An acidic protein surface poses a problem of balance. Its carboxylates invite salt bridges, but water competes for every charge, and the nonpolar patches between them call for a different chemistry. The surface here belongs to the peptidoglycan-associated lipoprotein of Gammaproteobacteria, and its partner is a 63-residue minibinder with two helices. All structures and binding effects described here are computed, and none is measured.

Target: MIDLLKNRVLILGLSLVVLGGCSATDTQPDEPADDQTMTEESTSETQSDSEAYSAEDGDGVSSEDMSAEERADQMRQEAEQKAMQAANTIYFDFDSADVRRESRSILEAHAAYLAADDSASVVLEGHTDERGSGEYNMALGERRAQSVARFLKVNDVSEDQIETVSYGEEKPAVDESNEDAWAQNRRVEINYE

Starting binder: RRRRRVIKRFLKYYKKKYRKVRNKLLELIASGKKDKKTKRKKKRYYKRLRKLAEGMEFLRKKL

Folding the sequences together gives this model.
Amino acid sequence: MIDLLKNRVLILGLSLVVLGGCSATDTQPDEPADDQTMTEESTSETQSDSEAYSAEDGDGVSSEDMSAEERADQMRQEAEQKAMQAANTIYFDFDSADVRRESRSILEAHAAYLAADDSASVVLEGHTDERGSGEYNMALGERRAQSVARFLKVNDVSEDQIETVSYGEEKPAVDESNEDAWAQNRRVEINYE
Amino acid sequence: RRRRRVIKRFLKYYKKKYRKVRNKLLELIASGKKDKKTKRKKKRYYKRLRKLAEGMEFLRKKL
């Protein structure tokens, strides 16, 4: 494995030459010499060495009900449980990448967890049935995964928590040529990393 | 596993490459062109995407 990865790392080293776009400088670069460079932000946050008289809030971290941190952690755990109980597969109509209305509650559960836990992330794997060319189905699977990703982002999931990948028709859930199988293959799988 | 950092770096590179090749394939399909040159490009990008996706899956299993 590492030798294969090292060979791919050598390919990374070749990325240098792909910058052949360096010949595209005939457009005039109008850089007005604007010196709005990061002049120091006026950080009004001065550390004062003598701020130690924090009064009663040191004791208030252990309030009798629950701290804000404990409430947030419990809400995160509840959202996690709901997401793990929700389905991990979103199904699509023939030749469509539209998220069905009945899939919205499933995606809302996953979105709530992902929004509450910025260390969680998902891979959205797009799939199609076998009808059509491999190239077309690779693109359709990607569009399906991207539709699910958009739904999650509108529900406050960060883009860096989401990756999309398409397998097109290459990984059927049911490898048969009938409508029942095709309906199960037209899907996006939600896989946590 | 001290190799997790290296694997994550490779995975980040594969994800970036996947996105670039994906966008090229999606662009070709959206163009609607059906000439032989375009069909060859679509197949080439499709094959690259399969390989990149398989590589990312392999790397993820090592985490």
């Amino acid at each position: 494995m590492i030798d294969l990865l090292k060979n791919r790392v050598l390919i990374l080293g070749l990325s240098l030459v792909v910058l052949g776009g360096c010949s595209a400088t005939d457009t005039q670069p109008d850089e007005p010499a604007d010196d709005q460079t990061m002049t120091e932000e006026s950080t009004s946050e001065t550390q004062s060495d003598s701020e130690a008289y924090s009064a009663e809030d040191g004791d208030g971290v252990s309030s009798e009900d629950m701290s804000a941190e404990e409430r947030a952690d419990q809400m995160r755990q509840e959202a996690e449980q709901k997401a793990m109980q929700a389905a991990n597969t979103i199904y699509f109509d023939f030749d469509s990448a539209d998220v069905r209305r009945e899939s919205r509650s499933i995606l809302e559960a996953h979105a709530a967890y992902l929004a509450a836990d910025d260390s969680a992330s998902v891979v959205l794997e797009g799939h199609t049935d076998e009808r059509g060319s491999g190239e077309y189905n690779m693109a359709l699977g990607e569009r399906r995964a991207q539709s699910v990703a958009r739904f999650l982002k509108v529900n406050d999931v960060s883009e860096d928590q989401i990756e999309t990948v398409s397998y097109g028709e290459e990984k059927p859930a049911v490898d048969e040529s009938n409508e029942d199988a095709w309906a199960q293959n037209r899907r996006v799988e939600i896989n946590y990393e | 596993r001290r190799r997790r950092r290296v694997i994550k770096r490779f995975l980040k590179y594969y994800k970036k490459k996947y996105r670039k090749v994906r966008n090229k394939l999606l662009e070709l399909i959206a163009s609607g062109k059906k000439d032989k040159k375009t069909k060859r490009k679509k197949k080439r990008y499709y094959k690259r995407l399969r390989k990149l996706a398989e590589g990312m899956e392999f790397l993820r299993k090592k985490l």

In the starting model, binder R19, R22 and R60 pair with target E163, E142 and E193, while binder L25, Y46 and L49 gather around target M138. Each mutant is compared with the baseline, the best design so far, and its mutations are carried forward only if it becomes the new baseline.

The first mutant combines R44->I and K51->F, replacing two helix 2 residues that have no lasting hold on the target. It is predicted to outperform the starting binder and becomes the baseline. The binder shifts, and F51 meets target L16 while I44 stays free. New nonpolar contact may explain the gain, though neither mutation is tested alone.

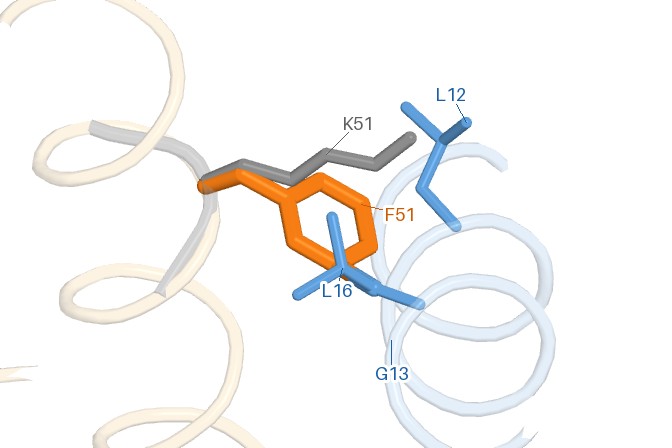
K51->F beside target L12, G13 and L16, with the old side chain gray, the new one orange and the target blue. In every panel, a dashed line is a polar contact in that particular model; only those that persist from model to model count as bonds in the text.

Y14->Q and L52->V alter a tyrosine that grazes target G13 and L16 and a leucine with no steady partner. This mutant is expected to lose affinity. Neither replacement reaches the target in the shifted pose, and the smaller side chains may support the helices less well.

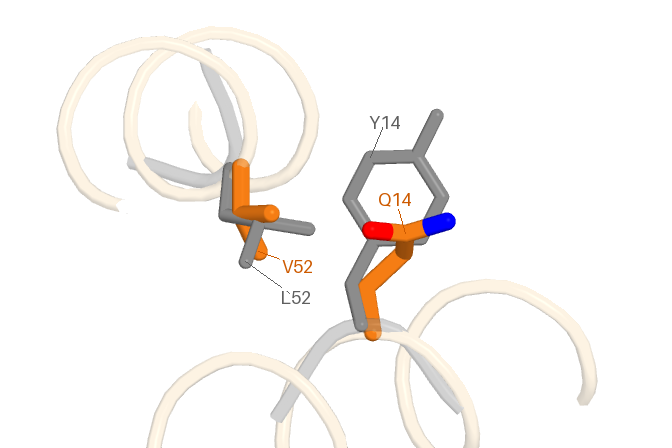
Y14->Q and L52->V, with no target residue near enough to draw.

R9->V accompanies L25->E in helix 1, where R9 is free and L25 rests on target M138. The mutant is probably a weaker binder than the baseline. V9 remains free, E25 only skims target E135 and A139, and binder L26 loses target A139. A carboxylate seems ill suited to a nonpolar patch bordered by glutamate.

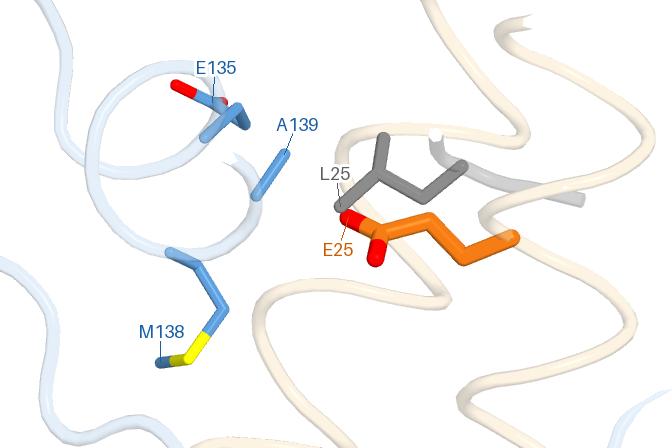
L25->E near target E135, M138 and A139.

I29->M and R48->D change an isoleucine at the fringe of target E135 and A139 and an unengaged arginine. Modelled in the complex, the mutant appears stronger, and it becomes the baseline. The longer, flexible M29 lies against target E135, Y136 and A139, while D48 forms a salt bridge with target R8. Either could help, and the pose also shifts, bringing binder Y14 onto target I11.

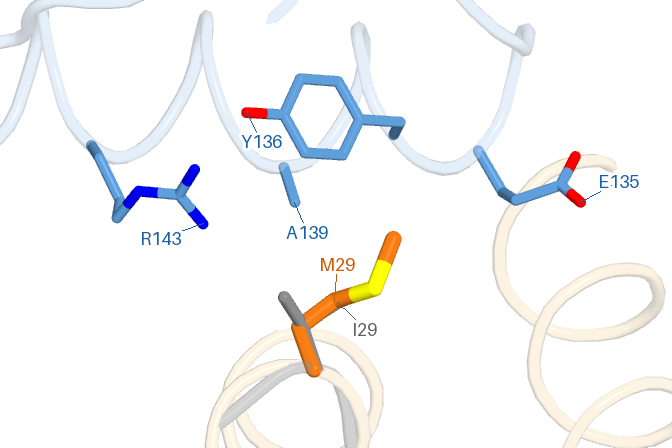
I29->M among target E135, Y136, A139 and R143.

M29->I, I44->R and F51->K restore starting residues, alongside Y46->R. In the baseline, M29 holds its helical patch, I44 touches target M1 and L4, and F51 touches target L12. Y46 covers target G134, E135 and M138 and hydrogen-bonds to E170. The mutant is computed to fall far behind. R46 bridges to target E135 and E170 but leaves M138, I29 makes only glancing contact, and R44 and K51 disengage. The new ion pairs apparently cannot repay the combined loss of packing.

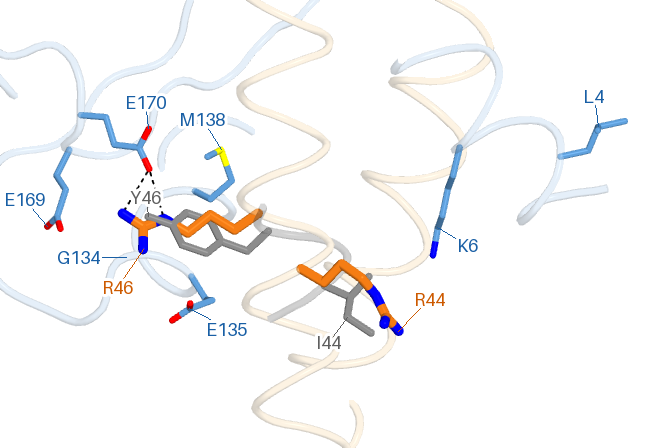
Y46->R and I44->R, with target residues including L4, E135, M138 and E170.

K43->R, K47->R, F58->L and K62->E involve three lysines that brush target E135, R8 and L19, respectively, and a free phenylalanine. The prediction puts this mutant about level with the baseline. L58 finds target L10, R43 stays marginal, and R47 and E62 have no partner, suggesting that these positions contribute little.

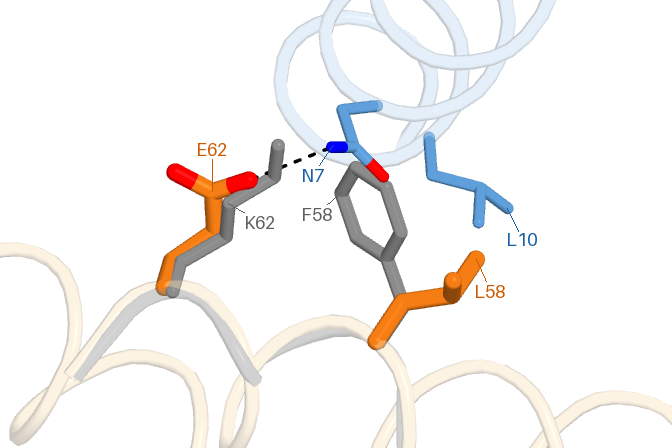
F58->L and K62->E, with target N7 and L10.

Y45->M and L49->I replace a tyrosine just reaching target L4 and a leucine seated on target M138. Affinity is predicted to drop. M45 loses its contact and binder M29 loses target A139, although I49 keeps M138. Branching near the backbone may make isoleucine a poorer fit in this helix, but the loss of the tyrosine could equally matter.

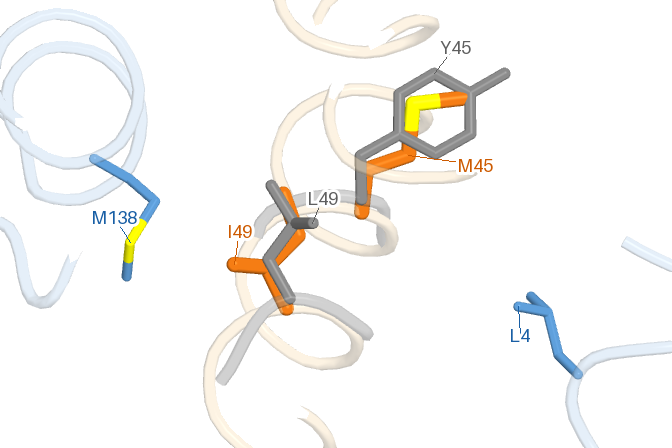
L49->I and Y45->M, with target M138 and L4.

K42->I, I44->R, D48->R and E57->H change residues that contact, in order, target E135, M1 and L4, R8, and K171. The mutant is probably as good a binder as the baseline. I42 keeps E135, both arginines are free, and H57 lies on target Y167 and K171. Binder E54 takes over the bridge to K171 in a shifted pose, which may offset some losses. Neither I44 nor D48 seems indispensable.

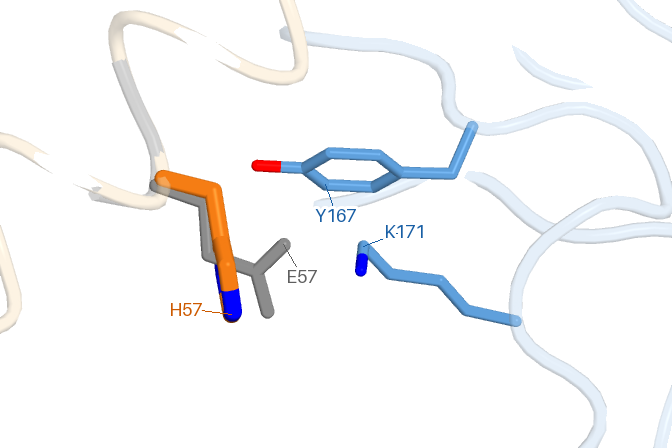
E57->H beside target Y167 and K171.

Y46->F removes the hydroxyl that bonds to target E170, and K47->G removes a side chain at the edge of target R8. In the model, binding looks far weaker. F46 keeps the ring's contacts and G47 makes none, but the pose moves and binder E54 comes close to target E170. That repulsion, the missing hydrogen bond and glycine's tendency to loosen a helix are all possible causes.

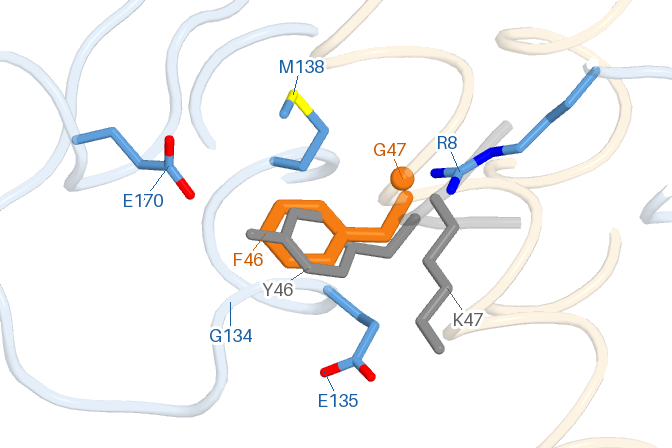
Y46->F and K47->G, with target R8, G134, E135, M138 and E170.

R1->I, F10->I, R19->E and E57->V come together. R1 lightly meets target D30, F10 rests on target L14 and V18, and R19 and E57 pair with target E163 and K171. The mutant is predicted to trail the baseline by a wide margin. Only V57 retains even a faint contact, with target Y167. Binder K15 and R60 now pair with E163, K15 giving up target E193, but this rearrangement seemingly cannot replace the lost ring and original bridges.

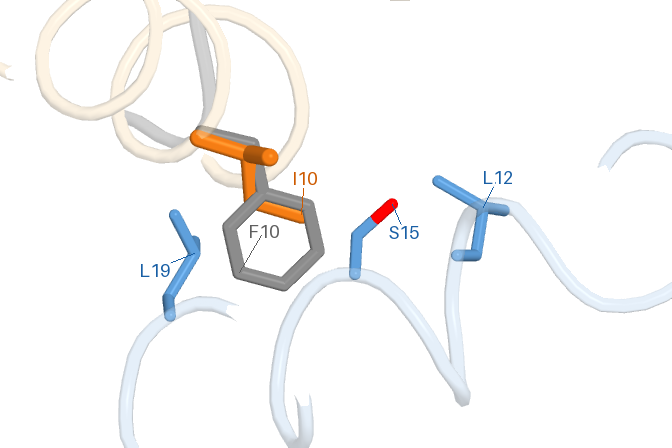
F10->I, with target L12, S15 and L19.

L25->F, K42->I, E54->R and M56->I alter L25 on target M138 and A139, K42 on target E135, the unpaired E54, and M56 on target V165. The calculation favors this mutant, which becomes the baseline. F25 spans target E135, M138 and A139, and R54 bridges to target E170. I42 keeps its contact, while I56 recedes. Hydrogen bonds also appear from binder K17, A53 and R60 to target N7, Y167 and Y192. Broader packing and a complementary charge plausibly share the credit.

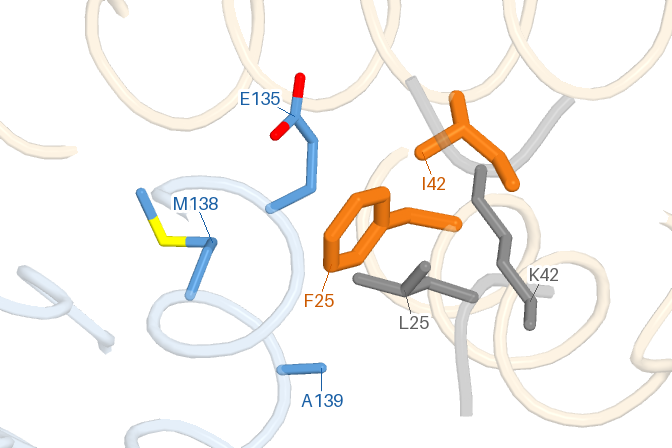
L25->F and K42->I against target E135, M138 and A139.

K15->R and K47->L change a lysine that lies on target E163 and pairs with E193, and another that skims target R8. The mutant is expected to keep the baseline's affinity. Both replacements reproduce the old contacts, so either cation seems to serve at position 15.

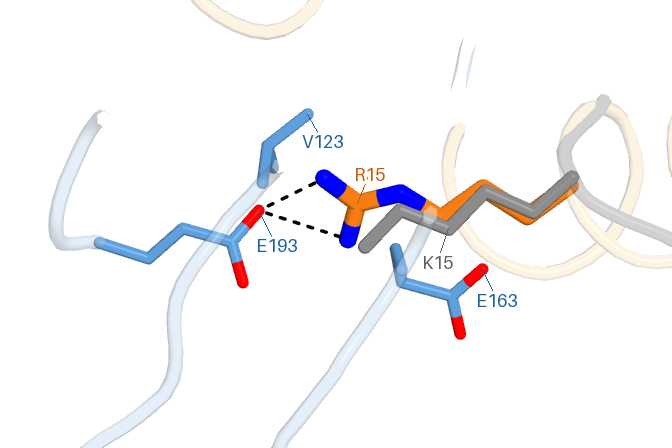
K15->R near target V123, E163 and E193.

F51->M and A53->V act on F51, now against target I11 and L12, and A53, against target Y167. Binding is probably about equal to the baseline's. M51 keeps both partners, suggesting that this patch does not require a ring. V53 adds contact with target V165 but lacks the backbone hydrogen bond to Y167.

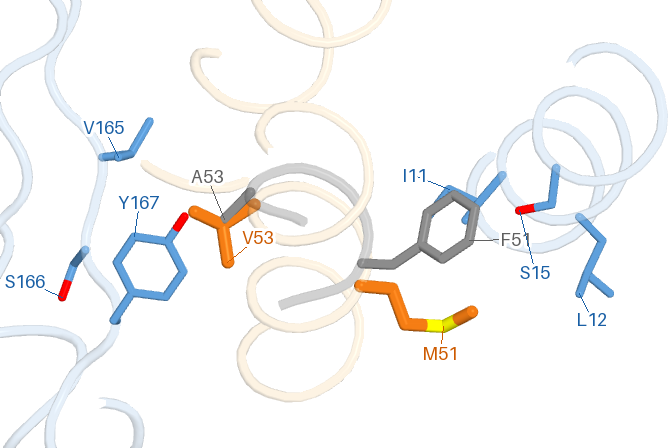
F51->M and A53->V, with target I11, L12, V165 and Y167 among their neighbors.

Y14->W, K15->I, L26->I and L49->F are combined. Y14 touches target L14 and bonds to the S15 backbone, K15 pairs with target E193, L26 covers target A139 and E142, and L49 sits on target M138. The modelled mutant appears much weaker. W14, I26 and F49 retain their packing, but the S15 bond and the K15 bridge vanish, as does the bond from binder Y18 to target E142. These polar losses may be responsible, though poorer shape fit is also possible.

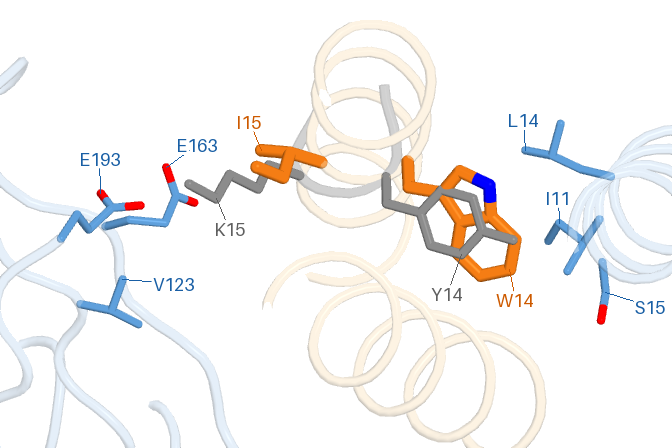
Y14->W and K15->I, with target L14, S15, E163 and E193 among those drawn.

L11->H changes a residue at the margin of target E193. Its companion, R60->I, removes an arginine that lies on target V123, bonds to the Y192 backbone and pairs with E193. The mutant is computed to underperform the baseline. H11 stays marginal, I60 scarcely reaches V123, and the shifted pose pulls binder F10 off target L14 and V18. Isoleucine's lack of reach and charge is the likely problem.

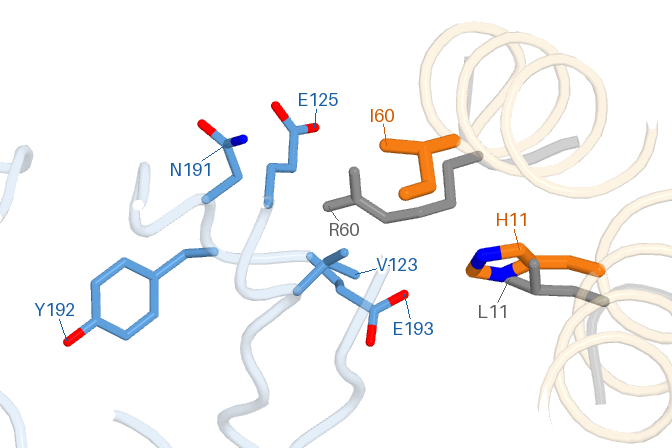
R60->I and L11->H, with target V123, Y192 and E193 among the surrounding residues.

L26->G and R40->H replace the leucine on target A139 and E142 and an arginine grazing target M1. Predicted binding is about unchanged. Neither new residue contacts the target, and the pose shifts. The contacts do not explain this tolerance.

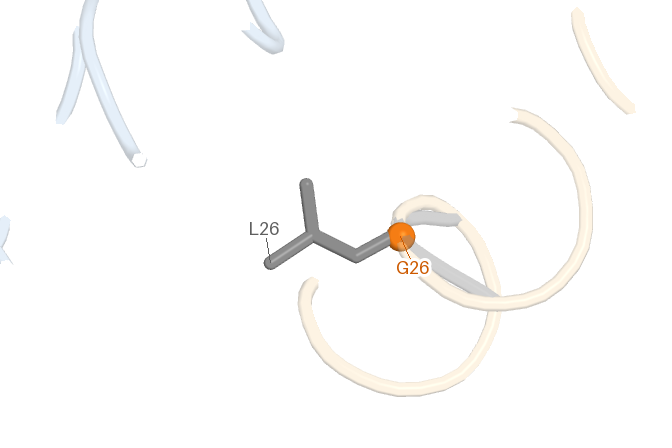
L26->G, with no target residue within drawing range.

Y46->F, which removes the hydroxyl bonded to target E170, is now paired with A53->S beside target Y167. The mutant is expected to retain the baseline's affinity. F46 keeps its packing, and S53 preserves the backbone bond. The hydroxyl at position 46 thus seems dispensable here. The earlier large loss may instead reflect G47, or the E54 that then faced target E170.

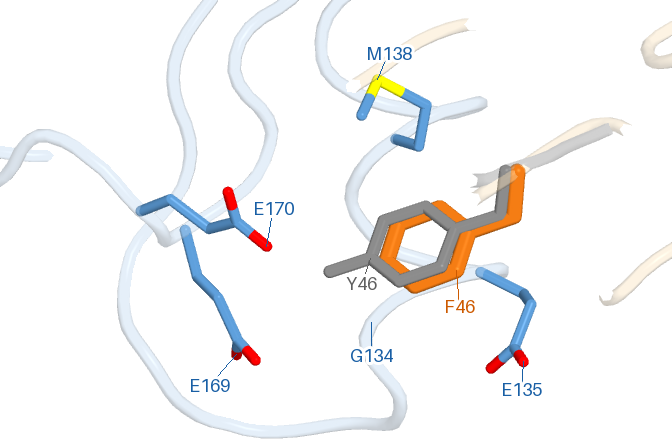
Y46->F beside target G134, E135, M138, E169 and E170.

K16->R and M29->I change a free lysine and the methionine on target E135 and A139. The mutant is probably an equally good binder. R16 stays free and I29 keeps only A139, so methionine's extra reach seems to matter little in this setting.

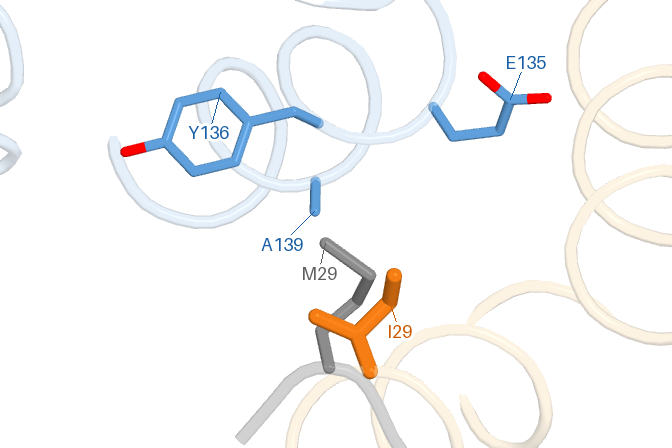
M29->I near target E135, Y136 and A139.

The best design overall is the last baseline, carrying L25->F, I29->M, K42->I, R44->I, R48->D, K51->F, E54->R and M56->I. It is predicted to bind far better than the starting binder, and its interface is modelled with confidence.

Final binder: RRRRRVIKRFLKYYKKKYRKVRNKFLELMASGKKDKKTKRKIKIYYKDLRFLARGIEFLRKKL

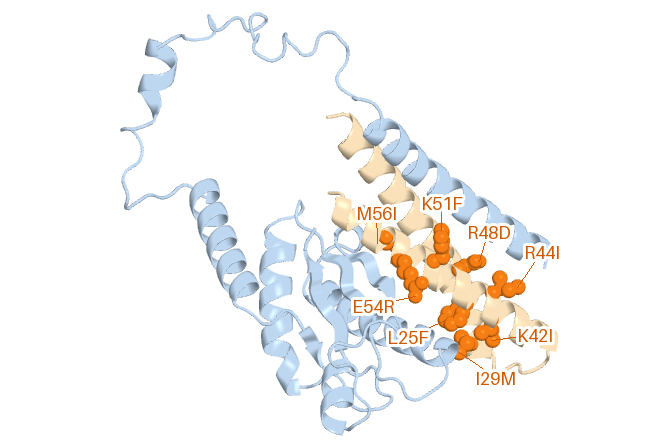
The final complex, with the target pale blue, the binder pale orange and the side chains that differ from the start as orange spheres.

The predictions favor a binder that covers two nonpolar regions and answers the glutamates nearby. Around target M138, they favor a large hydrophobe at binder position 25, an aromatic ring at 46 and leucine at 49. Along the target's N-terminal helix, they favor F10, Y14 and a nonpolar residue at 51, either phenylalanine or methionine. Cations at binder positions 15, 19, 54 and 60 suit target E193, E163 and E170, while binder Y18 and R22, never varied, engage target E142. Positions 26, 29, 47 and 53 tolerate some change.

Because the mutations come in groups, each assignment remains an inference. With that caution, the predictions argue against an acid at 19 or 25, removing the charge at 15 or 60, exchanging the ring at 46 for arginine, and placing glycine at 47.